Student: The target is a DUF2591 domain-containing protein from Nitrosomonadaceae: MKVSELKDELLDYWVAKASDIAEVHVVDSNCLVNGSRWKPSVDWAQGGPIIEREGINLSHSLEPGSEHCTAYMRSGRHRQKGLTPLIAAMRCYVDFKFGDAVTD

The starting antibody Fv, with heavy (HC) and light (LC) chains each numbered sequentially, is: VH: QVQLVQSGAEVRKPGASVTVSCKTSGYTFTDYQIVWVRQAPGQGLEWMGVISRDGGNNYFAQKFKGRVTLTRDTSTSTVFMELSSLRSDDTAIYYCARKAVLKFGKSLIDAYVFWGQGTLVTVSS VL: DIVMTQSPLSLPVTPGEAASISCRSSQSLLSKYGYSFLDWYLQKPGQSPQLLIYLESKRFTGVPHRFSGSGSGTEFTLKISRVEAEDVGVYYCMQSLGLPTFGQGTKVEIK

Structure prediction before any mutation:
Amino acid sequence: MKVSELKDELLDYWVAKASDIAEVHVVDSNCLVNGSRWKPSVDWAQGGPIIEREGINLSHSLEPGSEHCTAYMRSGRHRQKGLTPLIAAMRCYVDFKFGDAVTD
Amino acid sequence: QVQLVQSGAEVRKPGASVTVSCKTSGYTFTDYQIVWVRQAPGQGLEWMGVISRDGGNNYFAQKFKGRVTLTRDTSTSTVFMELSSLRSDDTAIYYCARKAVLKFGKSLIDAYVFWGQGTLVTVSS
Amino acid sequence: DIVMTQSPLSLPVTPGEAASISCRSSQSLLSKYGYSFLDWYLQKPGQSPQLLIYLESKRFTGVPHRFSGSGSGTEFTLKISRVEAEDVGVYYCMQSLGLPTFGQGTKVEIK
């Protein structure tokens, strides 16, 4: 599966894998870490620390209704887009750790 | 085929250290964590800890913190478990294991499917 | 740590009879989505552990249908409907809600 296609619980699952979290599960489309909901792609309290720690760069346009947010790392070597800054950033982080595709 | 092949049996005196290796094959080594579980004679399984894929966070059961060191050599696809300050109650079979992703409907569950053959460590005076 | 308690610790059985193994956790393993983070393993004599059941009741690939799991978030049961000689060994429950912990094991043996 291409990282650019990851969304929702699958994106959050691979972010947990990228973070080397010891226990992560997806149960009925809900990504759980230690039994608690894990959603860094929509929750700034969870995704923001990853952006800060990893030095993920963000840019976006003011035009709504498209994948207008771009995230990149390592001088643009890893670049991903998303409908929101968190989606773009989390895809970029997964790309950084696993490349532009993941094994399902 | 995923395989985990462990080093051979070890005998040590109390106070020494031991290192058990776990050589992996059949998958991309850096894509998965490796866990360690031990079993004392006539006793149950005891989860010890997990080594990160890329040198990030290692996690240990509280009982083993400070005595267990987990390392890896990516060039040989091998994980090493070192247990220091050995005591007689550290006599056990030590297993390495890897999770598999089990798919069920819209669920993804990691479970310990792949196990090494076990390594007996005997600590005696 | 989540403490897992098994009973009985020893279970002698006659081949063809049913067997039932209980496991209790010190806290609920139930997700809000109706599944509990509880797995069952079998360790046959001289072998490494093998996965039987995950998520309380889901059989791993290749596990015979005579094995079934059920539970209530804190109390779990593994049933073997008709025990075969190859089923001898030690059965462990394990929680995966947090960092894993095992029950003490239940030794199933032919009497």
């Amino acid at each position: 599966m291409k990282v650019s296609e990851l969304k929702d619980e699958l994106l959050d699952y691979w972010v947990a894998k990228a973070s080397d979290i010891a226990e992560v599960h997806v149960v009925d489309s809900n990504c759980l870490v230690n039994g608690s909901r894990w959603k860094p792609s929509v929750d700034w309290a969870q995704g923001g620390p990853i952006i800060e720690r990893e030095g993920i760069n963000l840019s976006h346009s003011l035009e709504p209704g498209s994948e207008h947010c771009t995230a990149y790392m390592r001088s643009g070597r890893h670049r991903q887009k998303g409908l929101t800054p968190l989606i773009a950033a989390m895809r970029c982080y997964v790309d950084f750790k696993f490349g532009d595709a993941v094994t399902d | 085929q995923v395989q985990l092949v462990q080093s051979g049996a070890e005998v040590r005196k109390p106070g020494a250290s031991v290192t058990v290796s776990c050589k992996t094959s059949g998958y991309t080594f850096t894509d998965y964590q490796i866990v360690w579980v031990r079993q004392a004679p006539g006793q149950g399984l005891e989860w010890m800890g997990v080594i990160s894929r890329d040198g990030g966070n290692n996690y240990f059961a509280q009982k083993f913190k400070g005595r267990v060191t987990l390392t890896r050599d990516t060039s040989t696809s091998t994980v090493f478990m070192e247990l220091s300050s050995l005591r007689s109650d550290d006599t056990a079979i030590y297993y390495c294991a890897r999770k598999a992703v089990l798919k069920f409907g819209k669920s993804l569950i990691d479970a310990y499917v792949f196990w090494g053959q076990g390594t007996l460590v005997t600590v005696s005076s | 740590d989540i403490v897992m308690t098994q009973s009985p610790l020893s279970l002698p059985v006659t081949p063809g009879e049913a067997a039932s193994i209980s496991c209790r956790s010190s806290q609920s393993l139930l997700s809000k989505y109706g599944y509990s983070f509880l797995d069952w393993y079998l360790q046959k004599p001289g072998q490494s552990p093998q996965l039987l059941i995950y998520l309380e009741s889901k059989r791993f690939t290749g596990v015979p249908h005579r094995f079934s799991g059920s539970g209530s978030g804190t109390e779990f049961t593994l049933k073997i409907s008709r025990v075969e000689a190859e089923d001898v060994g030690v059965y462990y429950c394990m929680q995966s809600l947090g960092l894993p912990t095992f029950g003490q094991g239940t030794k199933v043996e032919i009497k």

Tutor: Nothing here is measured; all structures and effects on binding are model predictions.

Student: What do HC L108I and D110E do?

Tutor: In CDR-H3, L108 rests against target Y13 and V26, while D110 hydrogen-bonds to target Y13 and forms a salt bridge with K17. The candidate comes out ahead in the prediction and becomes the parent. Both replacements keep those contacts, so a subtler improvement in fit may be responsible.

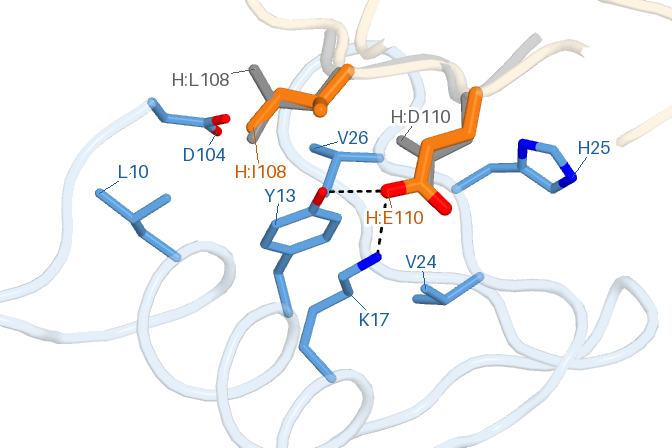
HC L108I and D110E near target Y13, K17 and V26, with old side chains gray, new ones orange and target residues blue. Throughout, dashed lines are the polar contacts of just the one model drawn; the text follows the consensus of the predictions, so the two can differ.

Student: And LC L97M?

Tutor: L97 in CDR-L3 only grazes target N34 and G35. Predicted binding is about unchanged, so the parent stays. Methionine settles against G35, but a glycine probably offers little surface to bury.

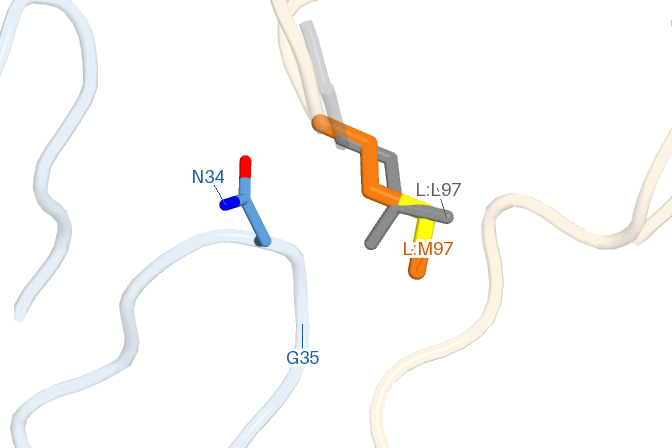
LC L97M beside target N34 and G35.

Student: What about HC R53Y and S107F with LC F37W?

Tutor: R53 forms a salt bridge with target D20, bonds to K17's backbone and touches F98. S107 bonds to target D28's backbone, and F37 lies against target H25, V27 and L32. This candidate is predicted to bind far worse. No reliable pose emerges, so lost polar bonds and aromatic crowding are only guesses.

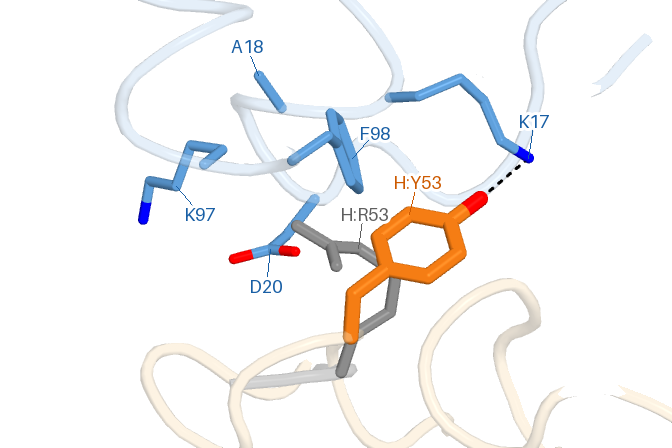
HC R53Y with target K17, D20 and F98.

Student: HC K103Q with LC G98D?

Tutor: K103 touches target D104 and bonds to its backbone; G98 skims target E23 and N34. The pair is predicted to impair binding. Q103 keeps only the bond, and HC Y112 loses its bond to target E23. Both substitutions make the binder more negative near target acids, a plausible cost.

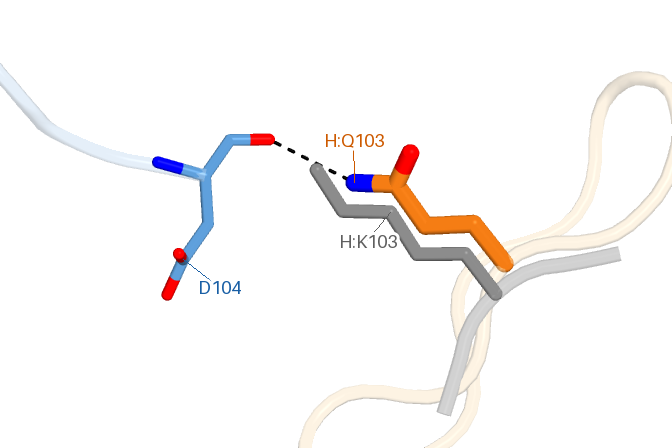
HC K103Q beside target D104.

Student: How do HC Y59W and LC S96D fare?

Tutor: Y59 in CDR-H2 leans on target I21 and A22, while S96 in CDR-L3 brushes target E23 and H25. They come out behind in the prediction. Tryptophan makes only faint contact, and D96 puts a negative charge near E23; either could hurt.

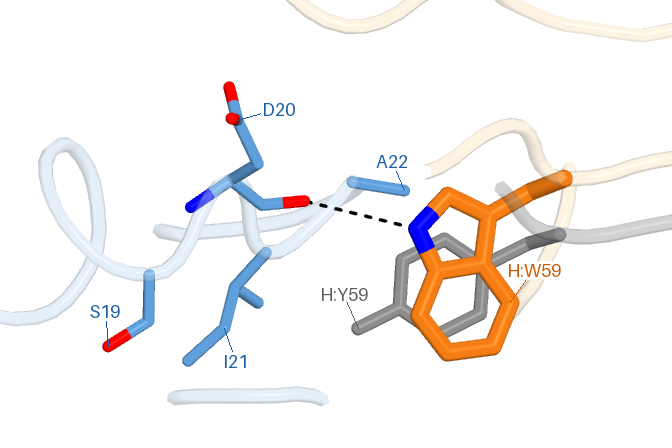
HC Y59W near target D20, I21 and A22.

Student: HC V101P alone?

Tutor: V101 in CDR-H3 has marginal contact with target Y13. The substitution is predicted to improve binding and is kept. Proline's contact is equally faint, but HC E110 now nestles against Y13 and bonds through its backbone to target H25, while HC Y112 releases E23. Proline may stiffen the loop in a useful shape.

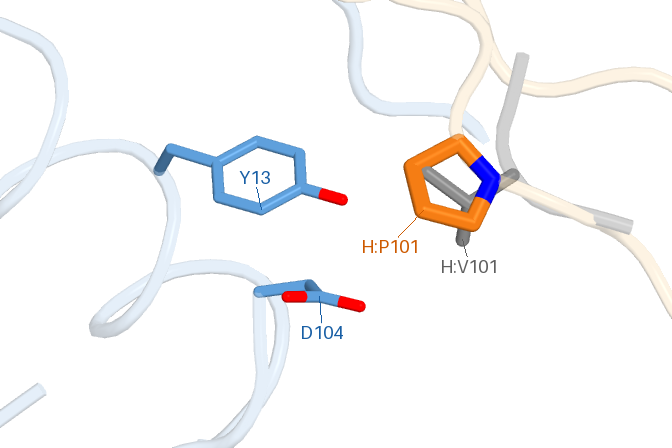
HC V101P with target Y13 and D104.

Student: What happens with LC K32E and G98K?

Tutor: K32 in CDR-L1 has no lasting target contact, and G98 skims target E23 and N34. Predicted to bind better, this becomes the parent. E32 lies against target R37, and K98 is loosely near E23. Each faces an opposite charge, which may explain the gain.

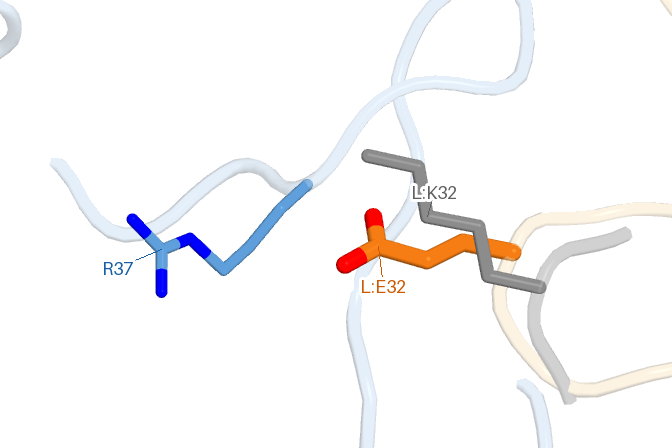
LC K32E beside target R37.

Student: HC S52N with LC K58N?

Tutor: S52 sits against target D20; K58 in CDR-L2 makes no stable contact. The prediction puts this candidate behind. N52 still meets D20 and N58 stays unengaged, but HC R53 loses its bond to target A18's backbone. The contacts give no clear explanation.

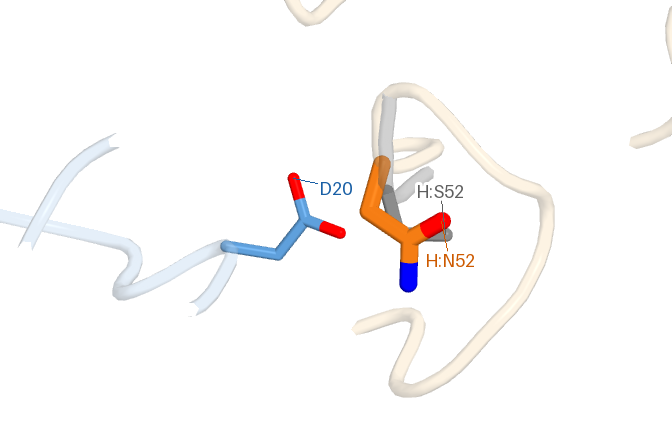
HC S52N beside target D20.

Student: HC D31H and D54N?

Tutor: D31 touches target F98, while D54 forms a salt bridge with target K97 but sits near the like-charged D20. This pair comes out ahead in the prediction and is carried forward. H31 still meets F98, and N54 gives up both charge interactions. Relief from repulsion may outweigh the lost bridge, though histidine could contribute too.

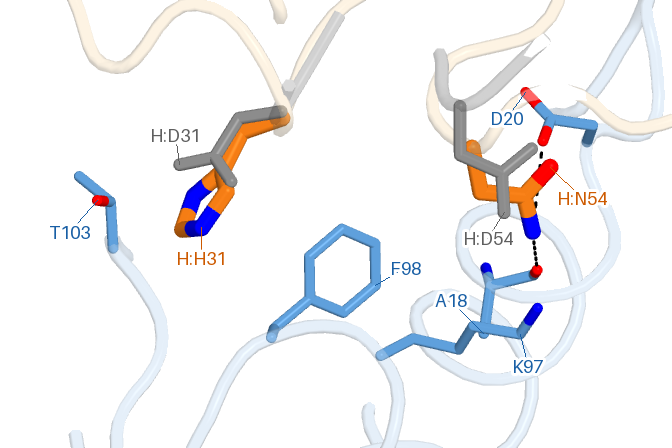
HC D54N and D31H near target D20, K97 and F98.

Student: Suppose HC N54D restores that acid, alongside HC E110F?

Tutor: N54 lightly contacts target D20 and K97; E110 bonds to target Y13 and H25 and pairs with K17. Binding is predicted to be far worse. D54 regains its bridge and repulsion. F110 touches target Y13, V24 and H25, but loses the Y13 hydrogen bond and K17 bridge. Since earlier parents carry D54, I suspect mainly the phenylalanine.

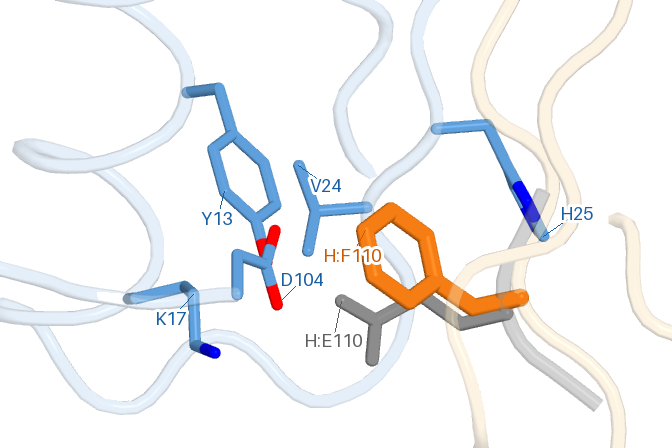
HC E110F among target Y13, K17, V24 and H25.

Student: What of HC Y32H and K99R with LC P100S?

Tutor: Y32 grazes target K17, K99 bonds to target A22's backbone and pairs with E23, and P100 rests on E23. Together they are predicted to improve binding, giving a new parent. R99 keeps lysine's contacts, S100 hydrogen-bonds to E23, and H32 bonds to target D104's backbone. HC T28 and H31 also engage target T103. This added grip on the target's tail may help, though no substitution is isolated.

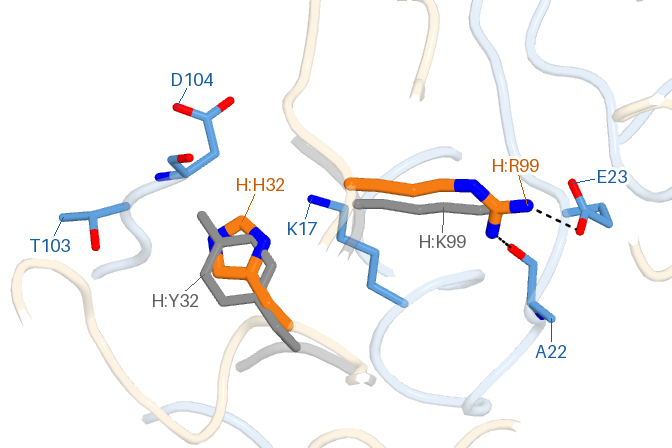
HC K99R and Y32H with target A22, E23, T103 and D104.

Student: HC G56V with LC S96N?

Tutor: Their original residues use backbone hydrogen bonds, G56 to target D20 and S96 to target H25. The candidate is predicted to bind worse. N96 keeps its bond, but V56 disengages, and HC Q33 and T28 lose their bonds to target D20 and T103. Branched valine may distort CDR-H2, though asparagine could share the blame.

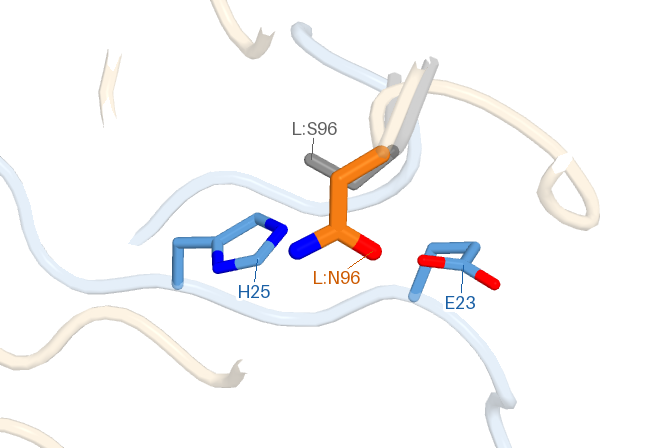
LC S96N near target E23 and H25.

Student: HC T28V and LC S31I?

Tutor: T28 hydrogen-bonds to target T103, and S31 touches target G35. They come out about level in the prediction and are not kept. V28 touches T103 without bonding; I31 reaches target V27 and L32, while LC E32 loses G35 and R37. New hydrophobic contact seems to offset lost polar bonds.

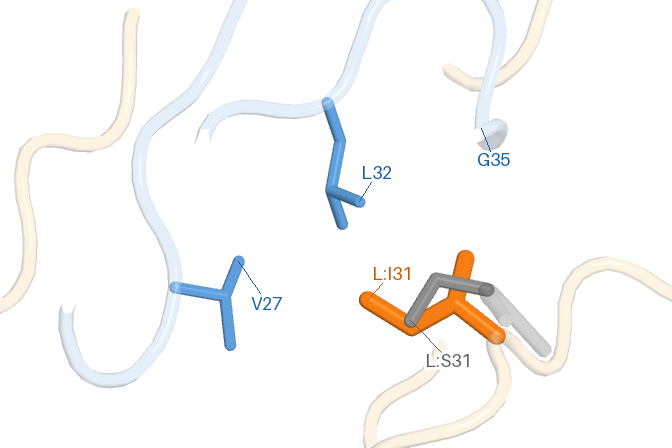
LC S31I with target V27, L32 and G35.

Student: LC S31G, S96D and S100R together?

Tutor: The serines respectively touch target G35, bond to H25 and bond to E23. The trio is predicted to impair binding. R100 forms a salt bridge with E23 and D96 bonds to H25, but G31 loosens, and HC T28 and H31 lose their bonds to target T103. Those losses may outweigh the new bridge.

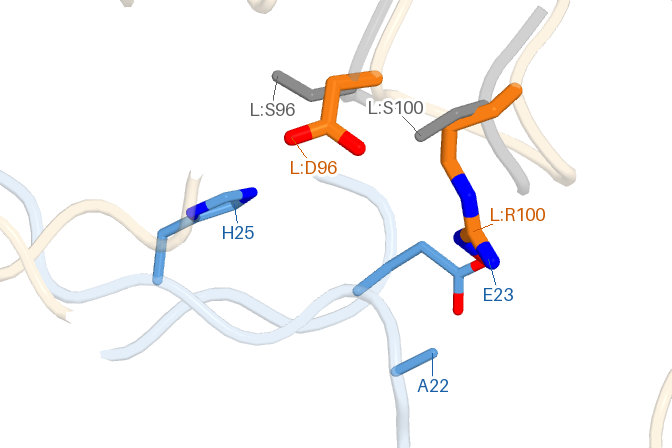
LC S100R and S96D near target A22, E23 and H25.

Student: HC Y59N and P101Y?

Tutor: Y59 now only skims target D20, and P101 lies against target D104. This candidate falls far behind in the prediction. N59 disengages. Y101 bonds to target K17 and still touches D104, but HC T28, H31 and H32 lose their bonds to the target's tail. The large ring may displace that tail.

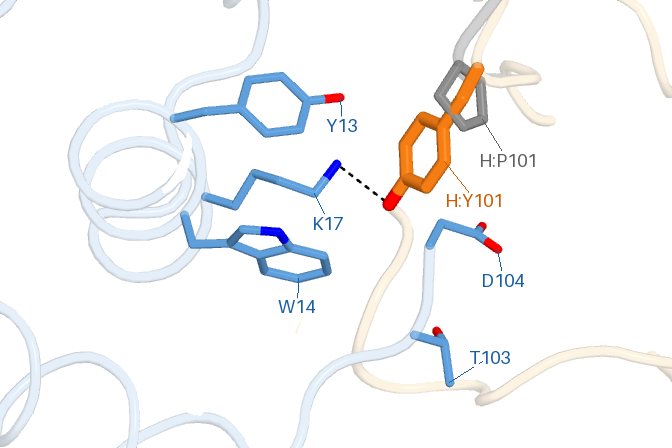
HC P101Y with target K17, T103 and D104.

Student: LC E32G and Y35D?

Tutor: E32 bonds to the backbone of target G35 and R37; Y35 covers target V27 and bonds to D28. Predicted binding hardly changes, and the parent stays. Most of those contacts vanish, but LC S31 and Y33 close onto V27, perhaps compensating.

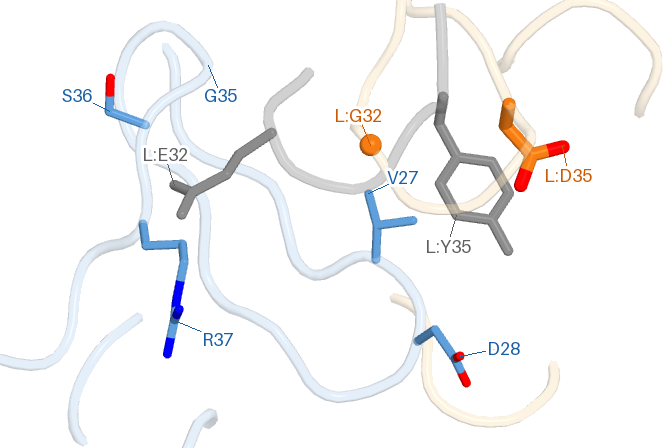
LC E32G and Y35D near target V27, D28, G35 and R37.

Student: And HC G56S?

Tutor: G56 bonds through its backbone to target D20. The prediction is essentially a tie, so glycine stays. Serine loses that bond, but HC Q33 gains one to D20, so a small residue seems tolerable here.

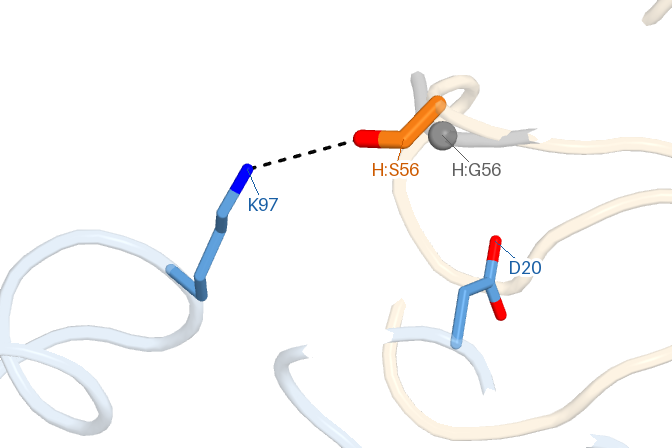
HC G56S near target D20 and K97.

Student: Which design is best overall?

Tutor: The current parent, with HC D31H, Y32H, D54N, K99R, V101P, L108I and D110E, plus LC K32E, G98K and P100S. It is predicted to bind far better than the start, with a confidently modelled interface: VH: QVQLVQSGAEVRKPGASVTVSCKTSGYTFTHHQIVWVRQAPGQGLEWMGVISRNGGNNYFAQKFKGRVTLTRDTSTSTVFMELSSLRSDDTAIYYCARRAPLKFGKSIIEAYVFWGQGTLVTVSS VL: DIVMTQSPLSLPVTPGEAASISCRSSQSLLSEYGYSFLDWYLQKPGQSPQLLIYLESKRFTGVPHRFSGSGSGTEFTLKISRVEAEDVGVYYCMQSLKLSTFGQGTKVEIK

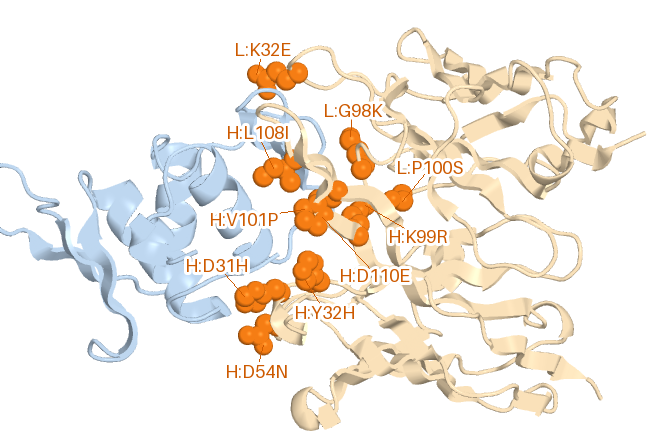
The final complex, with the target pale blue, the binder pale orange and side chains that differ from the start as orange spheres.

Student: What does this target want from a binder?

Tutor: The predictions favor a CDR-H3 with an aliphatic side chain at HC 108 against target Y13 and V26, an acid at HC 110 for Y13 and K17, and proline at HC 101. LC F37 supplies a ring against target H25, V27 and L32.

Around target D20 and E23, they favor basic or neutral polar partners: HC R53, N54 and R99, and LC S100. HC H31, H32 and K103 hold the target's tail, while CDR-L1 appears more forgiving.

They disfavor acids near target D20 or E23, bulky aromatics at HC 53, 101, 107 or 110, and replacing LC S96. Those warnings come from combined substitutions, so the blame on any single position remains an inference.